# Fitting an antibody to a bacterial DUF3892 domain

The surface this antibody covers spans a helix, several strands and nearby loops of a bacterial DUF3892 domain-containing protein. It mixes exposed aromatic side chains with acidic and basic ones.

The target sequence: MTEIEITGIRKDNGNHENPFEAISHYRWVQHGTDNGGISPRLKVVGWLDDGVKAYVERVRPRAYCYVNTSRNGTRFLQTEADATEQNNLLKLPEV

The starting antibody variable domains: VH: EVQLEESGPELVRPGTSVKISCKASGYNFNTGRIGWVKQRPGHGFEWIGDIFIEIGLVTNNEKFRGKAILTADTSSSTAYMQLSSLTSEDSAVYFCARGAGPGIRYGYWGQGTSVTVSS VL: DIVLTQAAFSNPVTLGASASISCRSSKSVVRGNGITLLYWYLQKPGQSPQLLIYQASKRASGAPDRFSGSGSGTDFTLRISRVEAEDVGVYYCAQDYSVSFTFGGGTKLEIK

Predicted starting complex, target first:
């Protein structure tokens, strides 16, 4: 599978009205391999644009990510909505 | 212009392996993905897997895990698919393909490689 | 595991008339941002597939403007206005919503 798990976020020190814009990097892993790392937001956005599937799984079932755009034109990852919001990217550990 | 050129037809025996190449030109090979698709008469198209060059990700459809191994050589701008333990069900035309742009799946395709497995 | 269902043959059409080809998905293929991850491909005899439509309704570069796509969540239609002889081939829908990329069984366009 072309799936990676997003397991953490790194925030910048900027002042952001949209909290997803504060995320400068995502930590990710491809389970069952040595592949993983902490990568800049726009790099990870580019991978999703290329067709890489990414998900958050703080709780089951996992929530898949898509690319969204803020009013300011900033592109970022967001998870599909679920009733619990427990797989929201903003709830991931900071790295 | 984006072009994908696949290696020529293969006639092979059961139980052997074959390696198909897909040489890319007209774009930065390190970006995006090269995917592989199988077409058999009566079975339509089946997605085999993708290789994402920059991130170093290789994926397969679960059905092809252990059957197809995807690799790439950035110095020659060439992607490869090796099929192992060939049976008659592996007789097909195999296409490589590339995304057509951000968020757009396969829009550029190779000409197809015919693989015939016969005893 | 998303299944795309197409009839194997279209109703035969005369040159210059309109044709419609249907595709039904077993599950919705719409992402949370509203983007529909459905594609239409044409494979002409002896050729590689050609992308015609992406995101259900957007025409791919190089696709003639007589091709259009429409549909909602699970039901999709490719429409061909003013059918030409060169439109003969098999039309496939495909989806990229699930982790597996899957194709419909294909619909052969017939000209009477």
């Amino acid at each position: 599978m072309t799936e990676i798990e997003i397991t953490g976020i790194r925030k910048d020190n900027g002042n952001h009205e949209n909290p997803f814009e504060a995320i400068s990097h995502y930590r990710w892993v491809q389970h069952g391999t040595d592949n993983g790392g902490i990568s800049p937001r726009l790099k990870v956005v580019g991978w999703l644009d290329d067709g890489v599937k990414a998900y958050v799984e703080r709780v089951r079932p996992r929530a898949y990510c898509y690319v969204n755009t803020s009013r300011n034109g900033t592109r970022f990852l967001q998870t599909e909505a679920d009733a619990t919001e427990q797989n929201n990217l903003l709830k991931l550990p900071e790295v | 212009e984006v072009q994908l050129e696949e290696s020529g037809p293969e006639l092979v025996r059961p139980g052997t392996s074959v390696k198909i190449s897909c040489k890319a030109s007209g774009y930065n090979f390190n970006t995006g993905r090269i995917g592989w698709v199988k077409q058999r008469p009566g079975h339509g198209f089946e997605w085999i897997g993708d290789i994402f060059i920059e991130i170093g990700l290789v994926t397969n459809n679960e059905k092809f895990r252990g059957k197809a191994i995807l690799t790439a050589d950035t110095s020659s701008s060439t992607a490869y698919m090796q099929l192992s333990s060939l049976t008659s069900e592996d007789s097909a035309v195999y296409f490589c393909a590339r995304g057509a742009g951000p968020g757009i799946r396969y829009g550029y395709w190779g000409q197809g490689t015919s693989v015939t497995v016969s005893s | 595991d998303i299944v795309l269902t197409q009839a194997a043959f279209s109703n035969p059409v005369t040159l210059g008339a309109s044709a419609s080809i249907s595709c039904r998905s077993s599950k919705s293929v719409v992402r949370g941002n509203g983007i529909t991850l459905l594609y239409w491909y044409l494979q002409k005899p002896g050729q590689s597939p050609q992308l015609l439509i992406y995101q259900a309704s957007k025409r791919a570069s190089g696709a003639p403007d007589r091709f259009s796509g429409s549909g909602s969540g699970t039901d999709f239609t490719l429409r061909i206005s003013r059918v030409e002889a060169e439109d003969v081939g098999v039309y496939y829908c495909a989806q990229d919503y699930s982790v597996s990329f899957t194709f419909g069984g294909g619909t052969k366009l017939e000209i009477k």

All structures and binding outcomes here come from prediction, and none from measurement. Residues are numbered sequentially along each chain, not by an antibody numbering scheme. Each candidate is compared with the parent sequence, the best design up to that point.

## 1. What do heavy-chain Ile55Asn, light-chain Gly32Ser and light-chain Tyr97Val do together?

Heavy-chain Ile55 rests against target Trp28 and Trp47. Light-chain Gly32 hydrogen-bonds through its backbone to target Glu80, while Tyr97 grazes target Lys53 and Glu80.

The combination is predicted to be strongly deleterious, and no reliable complex emerges. Polar asparagine may be a poor partner for the tryptophans, but any of the mutations could be responsible.

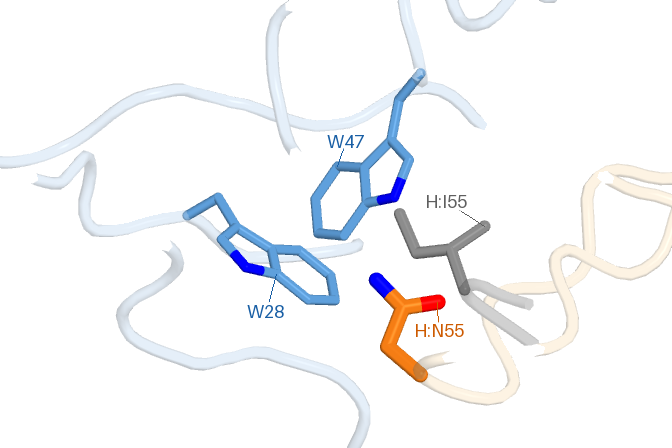
Heavy-chain Ile55Asn beside target Trp28 and Trp47, with the old side chain gray, the new one orange and target residues blue. Dashes in these pictures mark polar contacts in a single prediction; the discussion ignores those that don't recur across predictions.

## 2. How does heavy-chain Arg33Leu fare?

Arg33, in the first heavy-chain binding loop, hydrogen-bonds to the backbone of target Asp50.

Leucine is predicted to improve binding and joins the parent sequence. It gives up the hydrogen bond and only brushes target Asp50 and Gly51, so the contacts leave the gain unexplained.

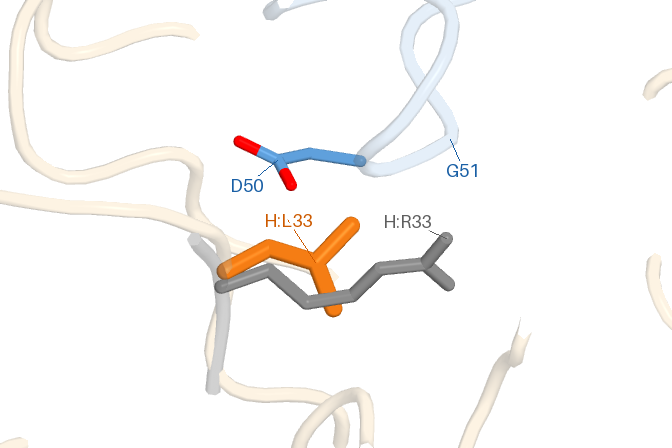
Heavy-chain Arg33Leu with target Asp50 and Gly51.

## 3. What follows from light-chain Val99Thr?

Val99, in the third light-chain loop, lies against target Glu3 and Tyr64.

The mutation is predicted to be neutral, so valine stays. Threonine keeps the same contacts, probably because it has nearly the same shape and this spot can accommodate a hydroxyl.

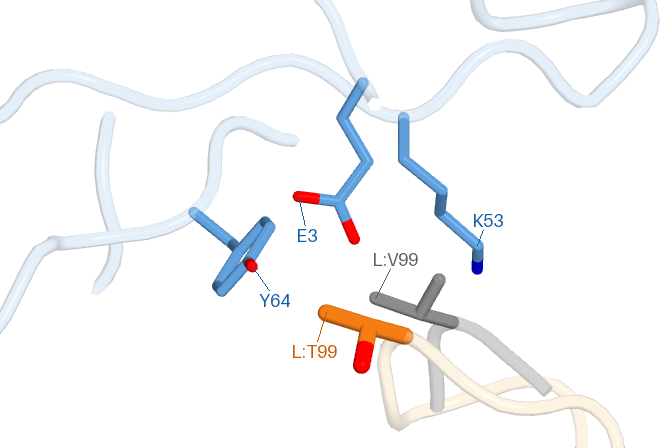
Light-chain Val99Thr with target Glu3, Lys53 and Tyr64.

## 4. What is the effect of heavy-chain Val58Ser?

Val58, in the second heavy-chain loop, makes only glancing contact with target Thr2 and Gln30.

This candidate scores below the parent sequence. Serine touches those residues just as lightly, and light-chain Val99 picks up target Met1. Neither accounts for the drop, though valine may help shape its own loop.

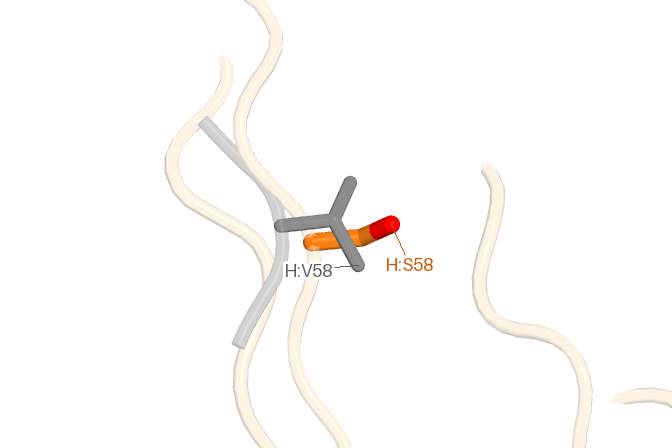
Heavy-chain Val58Ser, with no target residue near enough to draw.

## 5. Where does heavy-chain Phe52Leu lead?

Phe52, in the same loop, sits against target Trp47, Asp50 and Val52.

The change is predicted to be beneficial and is carried forward. Leucine keeps target Trp47 and Val52 but leaves Asp50. Heavy-chain Val58 gains a backbone hydrogen bond to target Gln30, and heavy-chain Arg105 bonds to the backbone of target Gly51, although heavy-chain Ile55 loses its bond to target Asn35. The smaller side chain may let the surrounding loops settle closer.

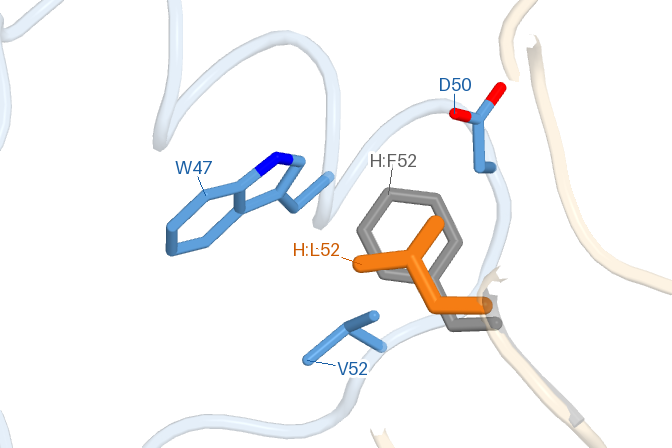
Heavy-chain Phe52Leu with target Trp47, Asp50 and Val52.

## 6. What about heavy-chain Gly32Ser and Gly56Arg with light-chain Asn33Glu?

The glycines skim target Asp50 and Asn35, respectively. Light-chain Asn33 leans on target Tyr66 and hydrogen-bonds to the backbone of target Val67.

Together they are predicted to impair binding severely. Heavy-chain Arg56 gains a backbone hydrogen bond to target Asn35, and Ser32 still hardly meets the target. Light-chain Glu33 loses the Val67 bond and most of its hold on Tyr66, a plausible cause that this candidate cannot isolate.

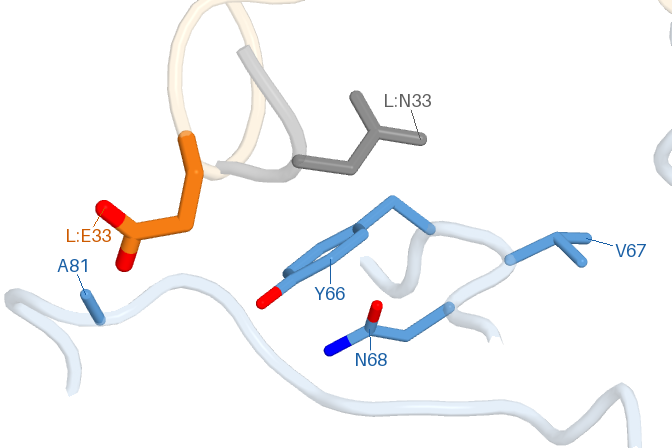
Light-chain Asn33Glu with target Tyr66, Val67, Asn68 and Ala81.

## 7. How do heavy-chain Ile55Val, Gly56Asn and Thr59Leu combine?

Ile55 contacts target Trp28 and Trp47, and Gly56 sits loosely by target Asn35. Thr59 touches target Thr2 and hydrogen-bonds to its backbone.

The candidate scores above the parent sequence and replaces it. Val55 keeps the tryptophans, and both it and Asn56 form backbone hydrogen bonds to target Asn35. Leu59 trades its hydrogen bond for added packing on target Val52, which heavy-chain Leu33 now also reaches and Leu52 leaves. Heavy-chain Glu54 settles against target Trp47. A snugger overall fit seems likely, with no single mutation earning the credit.

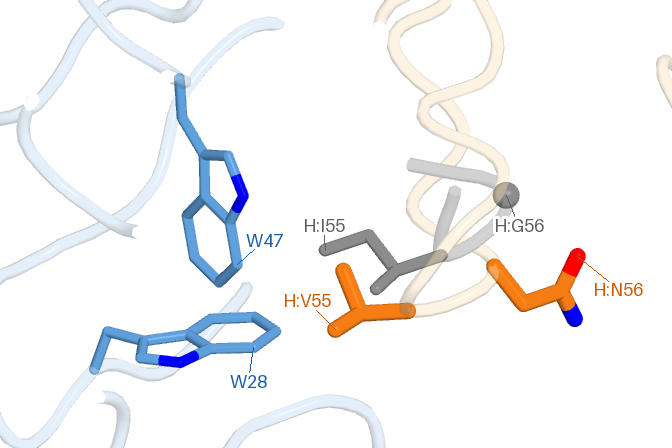
Heavy-chain Ile55Val and Gly56Asn with target Trp28 and Trp47.

## 8. What happens with heavy-chain Glu54Gly?

Glu54 forms a salt bridge with target Lys43 and both packs against and hydrogen-bonds to target Trp47.

Glycine is predicted to be very harmful. It makes no lasting target contact, and neighbouring Val55 loses target Trp28 and Asn35. Glutamate probably anchors the loop through both its charge and its length.

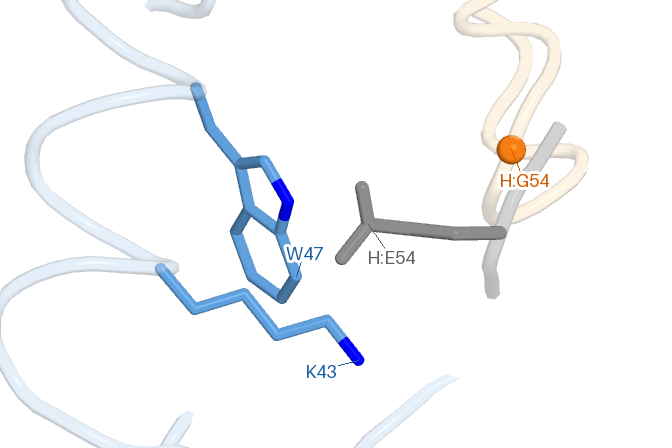
Heavy-chain Glu54Gly with target Lys43 and Trp47.

## 9. How does heavy-chain Val55Thr compare?

Val55 lies against target Trp28 and Trp47, with its backbone bonded to target Asn35.

Threonine scores below the parent sequence. It still reaches the tryptophans, but positions 55 and 56 both lose their bonds to target Asn35. The swap that is predicted to be harmless at light-chain 99 carries a cost here, perhaps because a hydroxyl suits this aromatic patch less well than a methyl.

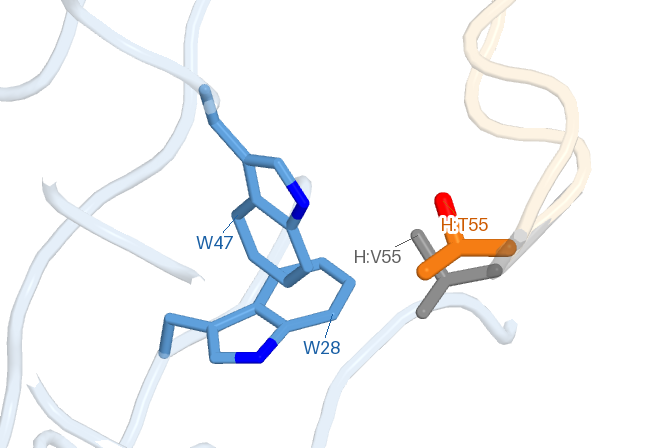
Heavy-chain Val55Thr with target Trp28 and Trp47.

## 10. What comes of heavy-chain Gly32Glu, Leu33Gly and Leu59Val?

Gly32 grazes target Asp50. Leu33 covers target Asp50, Gly51 and Val52, and Leu59 meets target Thr2 and Val52.

The set is predicted to be highly deleterious, with no dependable binding orientation. Shrinking both leucines could uncover target Val52, and the new glutamate could repel target Asp50, but these effects cannot be separated.

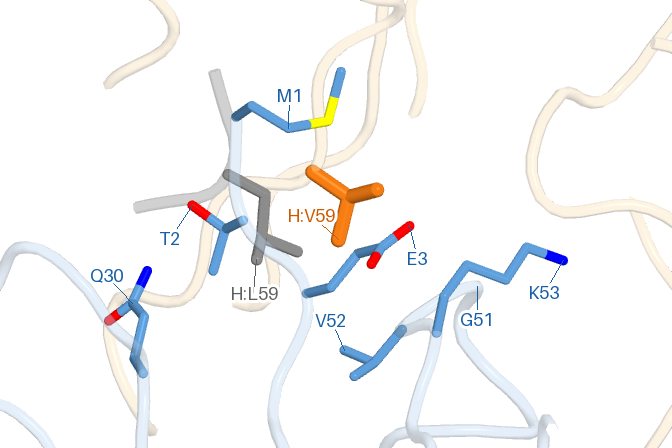
Heavy-chain Leu59Val with target Met1, Thr2, Glu3, Gln30, Gly51, Val52 and Lys53.

## 11. And heavy-chain Leu33Ile and Asn56Gly with light-chain Val99Gly?

Heavy-chain Leu33 spans target Asp50 through Val52, and the Asn56 backbone bonds to target Asn35. Light-chain Val99 now rests on target Lys53 and Tyr64.

These mutations are predicted to impair binding. Ile33 keeps only target Asp50, and the loop's bonds to target Asn35 disappear. Gly99 exchanges its packing for a backbone hydrogen bond to target Glu3. The cost may be spread across these sites.

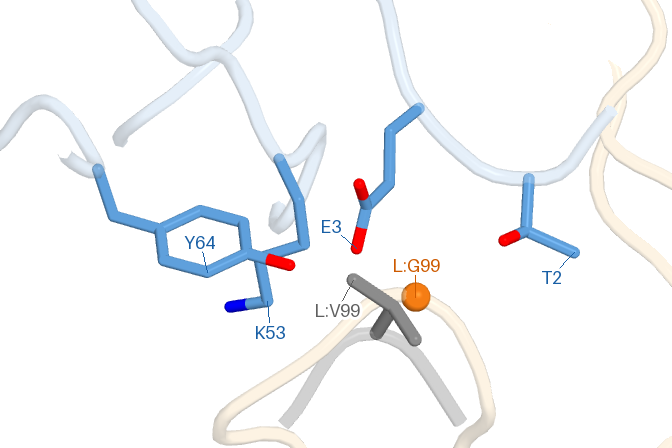
Light-chain Val99Gly with target Thr2, Glu3, Lys53 and Tyr64.

## 12. What do heavy-chain Arg105Glu and light-chain Gly32Asn and Val99Pro bring?

Arg105, in the third heavy-chain loop, touches target Gly51 and bonds to its backbone, close to the like-charged target Lys53. Light-chain Gly32 bonds to target Glu80, and Val99 contacts target Lys53 and Tyr64.

The candidate scores far below the parent sequence, and its placement on the target is too uncertain to read. Glutamate cannot donate arginine's hydrogen bond, and either light-chain mutation might distort a loop, so the cause stays open.

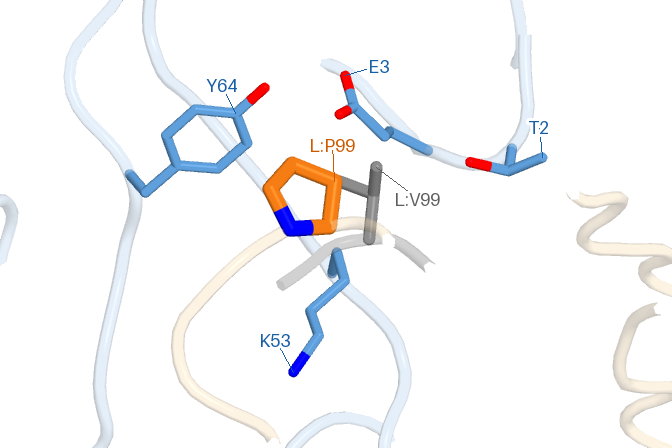
Light-chain Val99Pro with target Thr2, Glu3, Lys53 and Tyr64.

## 13. What does heavy-chain Leu52Tyr do?

In the current parent sequence, Leu52 packs against target Trp47.

Tyrosine is predicted to be strongly deleterious. It keeps that contact and even hydrogen-bonds to target Asp50. However, heavy-chain Glu54 stops packing on target Trp47 and Val55 leaves target Trp28, suggesting that the ring displaces its neighbours.

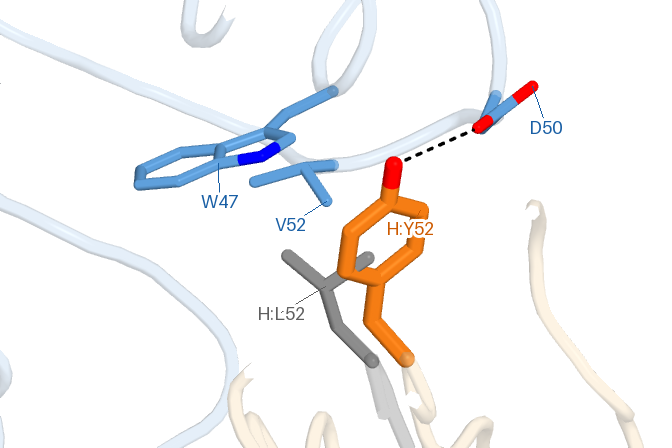
Heavy-chain Leu52Tyr with target Trp47, Asp50 and Val52.

## 14. How does heavy-chain Leu52Asn turn out?

This mutation puts a polar side chain of similar size where leucine meets target Trp47.

Predicted binding suffers greatly. Asparagine scarcely reaches the tryptophan, and heavy-chain Glu54 and Val55 lose the same packing as with tyrosine. The site appears to need nonpolar character as well as a suitable size.

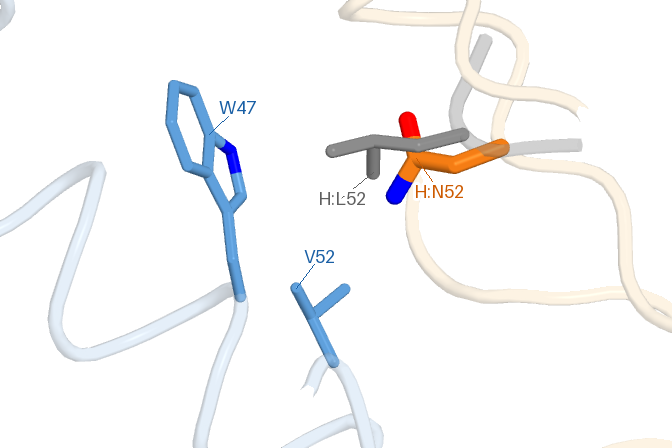
Heavy-chain Leu52Asn with target Trp47 and Val52.

## 15. What results from heavy-chain Gly32Ser, Leu52Gly and Leu57Val?

Gly32 brushes target Asp50, Leu52 contacts target Trp47, and Leu57 lies across target Ile4 and Gln30.

The trio is predicted to be very harmful and yields no trustworthy complex. Trimming both leucines may hollow out the nonpolar contact surface, though the individual contributions are unknown.

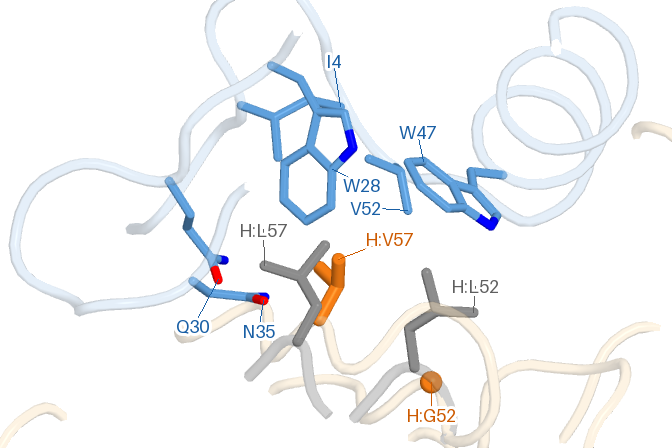
Heavy-chain Leu57Val and Leu52Gly with target Ile4, Trp28, Gln30, Asn35, Trp47 and Val52.

## 16. What changes with heavy-chain Leu52Trp?

Here the largest aromatic side chain replaces the leucine beside target Trp47.

It scores far below the parent sequence. The new ring lies on target Asp50 instead, and heavy-chain Glu54 and Val55 again lose packing on the target's tryptophans. As with tyrosine, excess bulk is the likely problem.

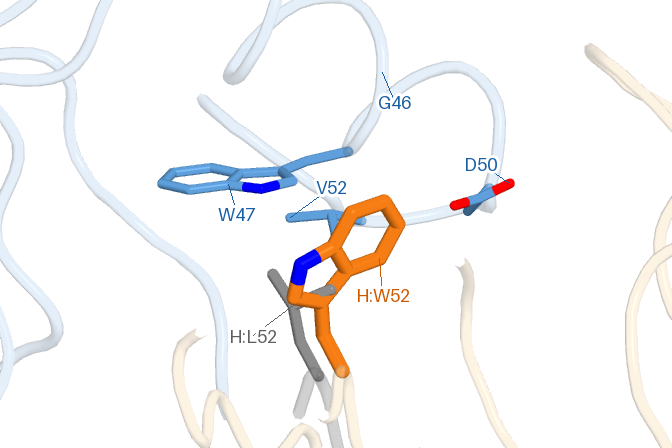
Heavy-chain Leu52Trp with target Gly46, Trp47, Asp50 and Val52.

## 17. What of heavy-chain Leu52Phe and Pro102Phe with light-chain Ser98Asp?

Heavy-chain Leu52 meets target Trp47, Pro102 rests on target Asp49, and light-chain Ser98 lightly touches target Lys53.

The combination is predicted to impair binding sharply, leaving no convincing arrangement of the complex. Phenylalanine at 52 already trails leucine in an earlier background, but the other mutations may contribute too.

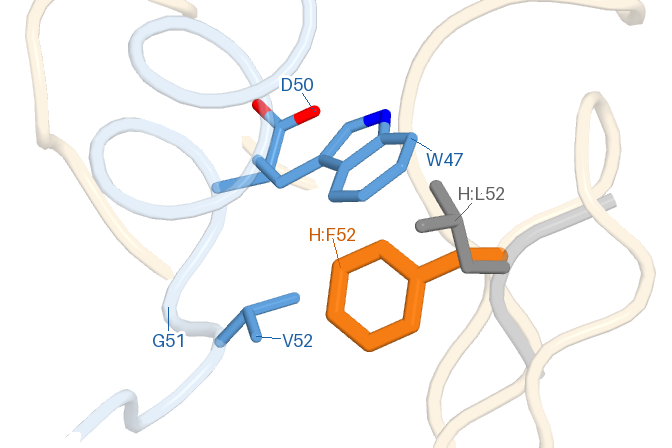
Heavy-chain Leu52Phe with target Trp47, Asp50, Gly51 and Val52.

## What this target wants from a binder

Candidate 7 is the best design, carrying heavy-chain Arg33Leu, Phe52Leu, Ile55Val, Gly56Asn and Thr59Leu. It scores far above the start, and its interface is predicted with confidence.

Its sequence: VH: EVQLEESGPELVRPGTSVKISCKASGYNFNTGLIGWVKQRPGHGFEWIGDILIEVNLVLNNEKFRGKAILTADTSSSTAYMQLSSLTSEDSAVYFCARGAGPGIRYGYWGQGTSVTVSS VL: DIVLTQAAFSNPVTLGASASISCRSSKSVVRGNGITLLYWYLQKPGQSPQLLIYQASKRASGAPDRFSGSGSGTDFTLRISRVEAEDVGVYYCAQDYSVSFTFGGGTKLEIK

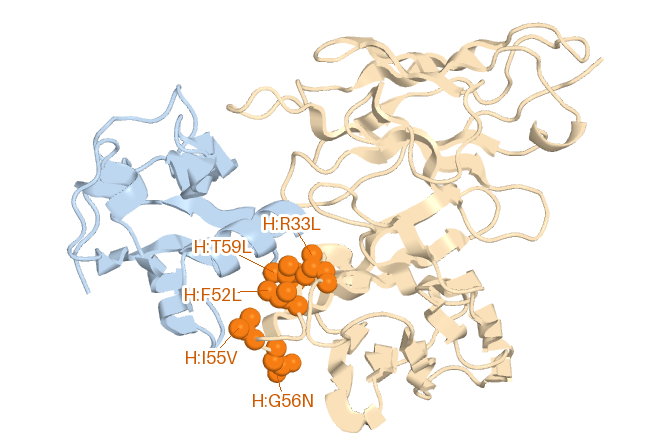
The whole final complex, with the target pale blue, the antibody pale orange and side chains that differ from the start as orange spheres.

The second heavy-chain loop carries much of the modelled interface. The predictions favor leucine at 52 against target Trp47, glutamate at 54 against target Lys43 and Trp47, and valine at 55 against both target tryptophans. They also prefer leucine to arginine at heavy-chain 33, and valine to serine at 58. Heavy-chain Asn56 and Leu59 are supported only in combination with other mutations.

Heavy-chain Leu57, Pro102, Gly103 and Arg105 extend the contact. Light-chain Arg31 and Asp96 pair with target Glu80 and Lys53, while light-chain Gly32 and Asn33 add hydrogen bonds. None of these is tested alone. Light-chain 99 accepts valine or threonine.

The predictions argue against aromatic or polar residues at heavy-chain 52, removing the side chain at 54, and adding a hydroxyl at 55. They favor medium-sized nonpolar side chains that keep this loop seated, even over a substitution that offers an extra hydrogen bond.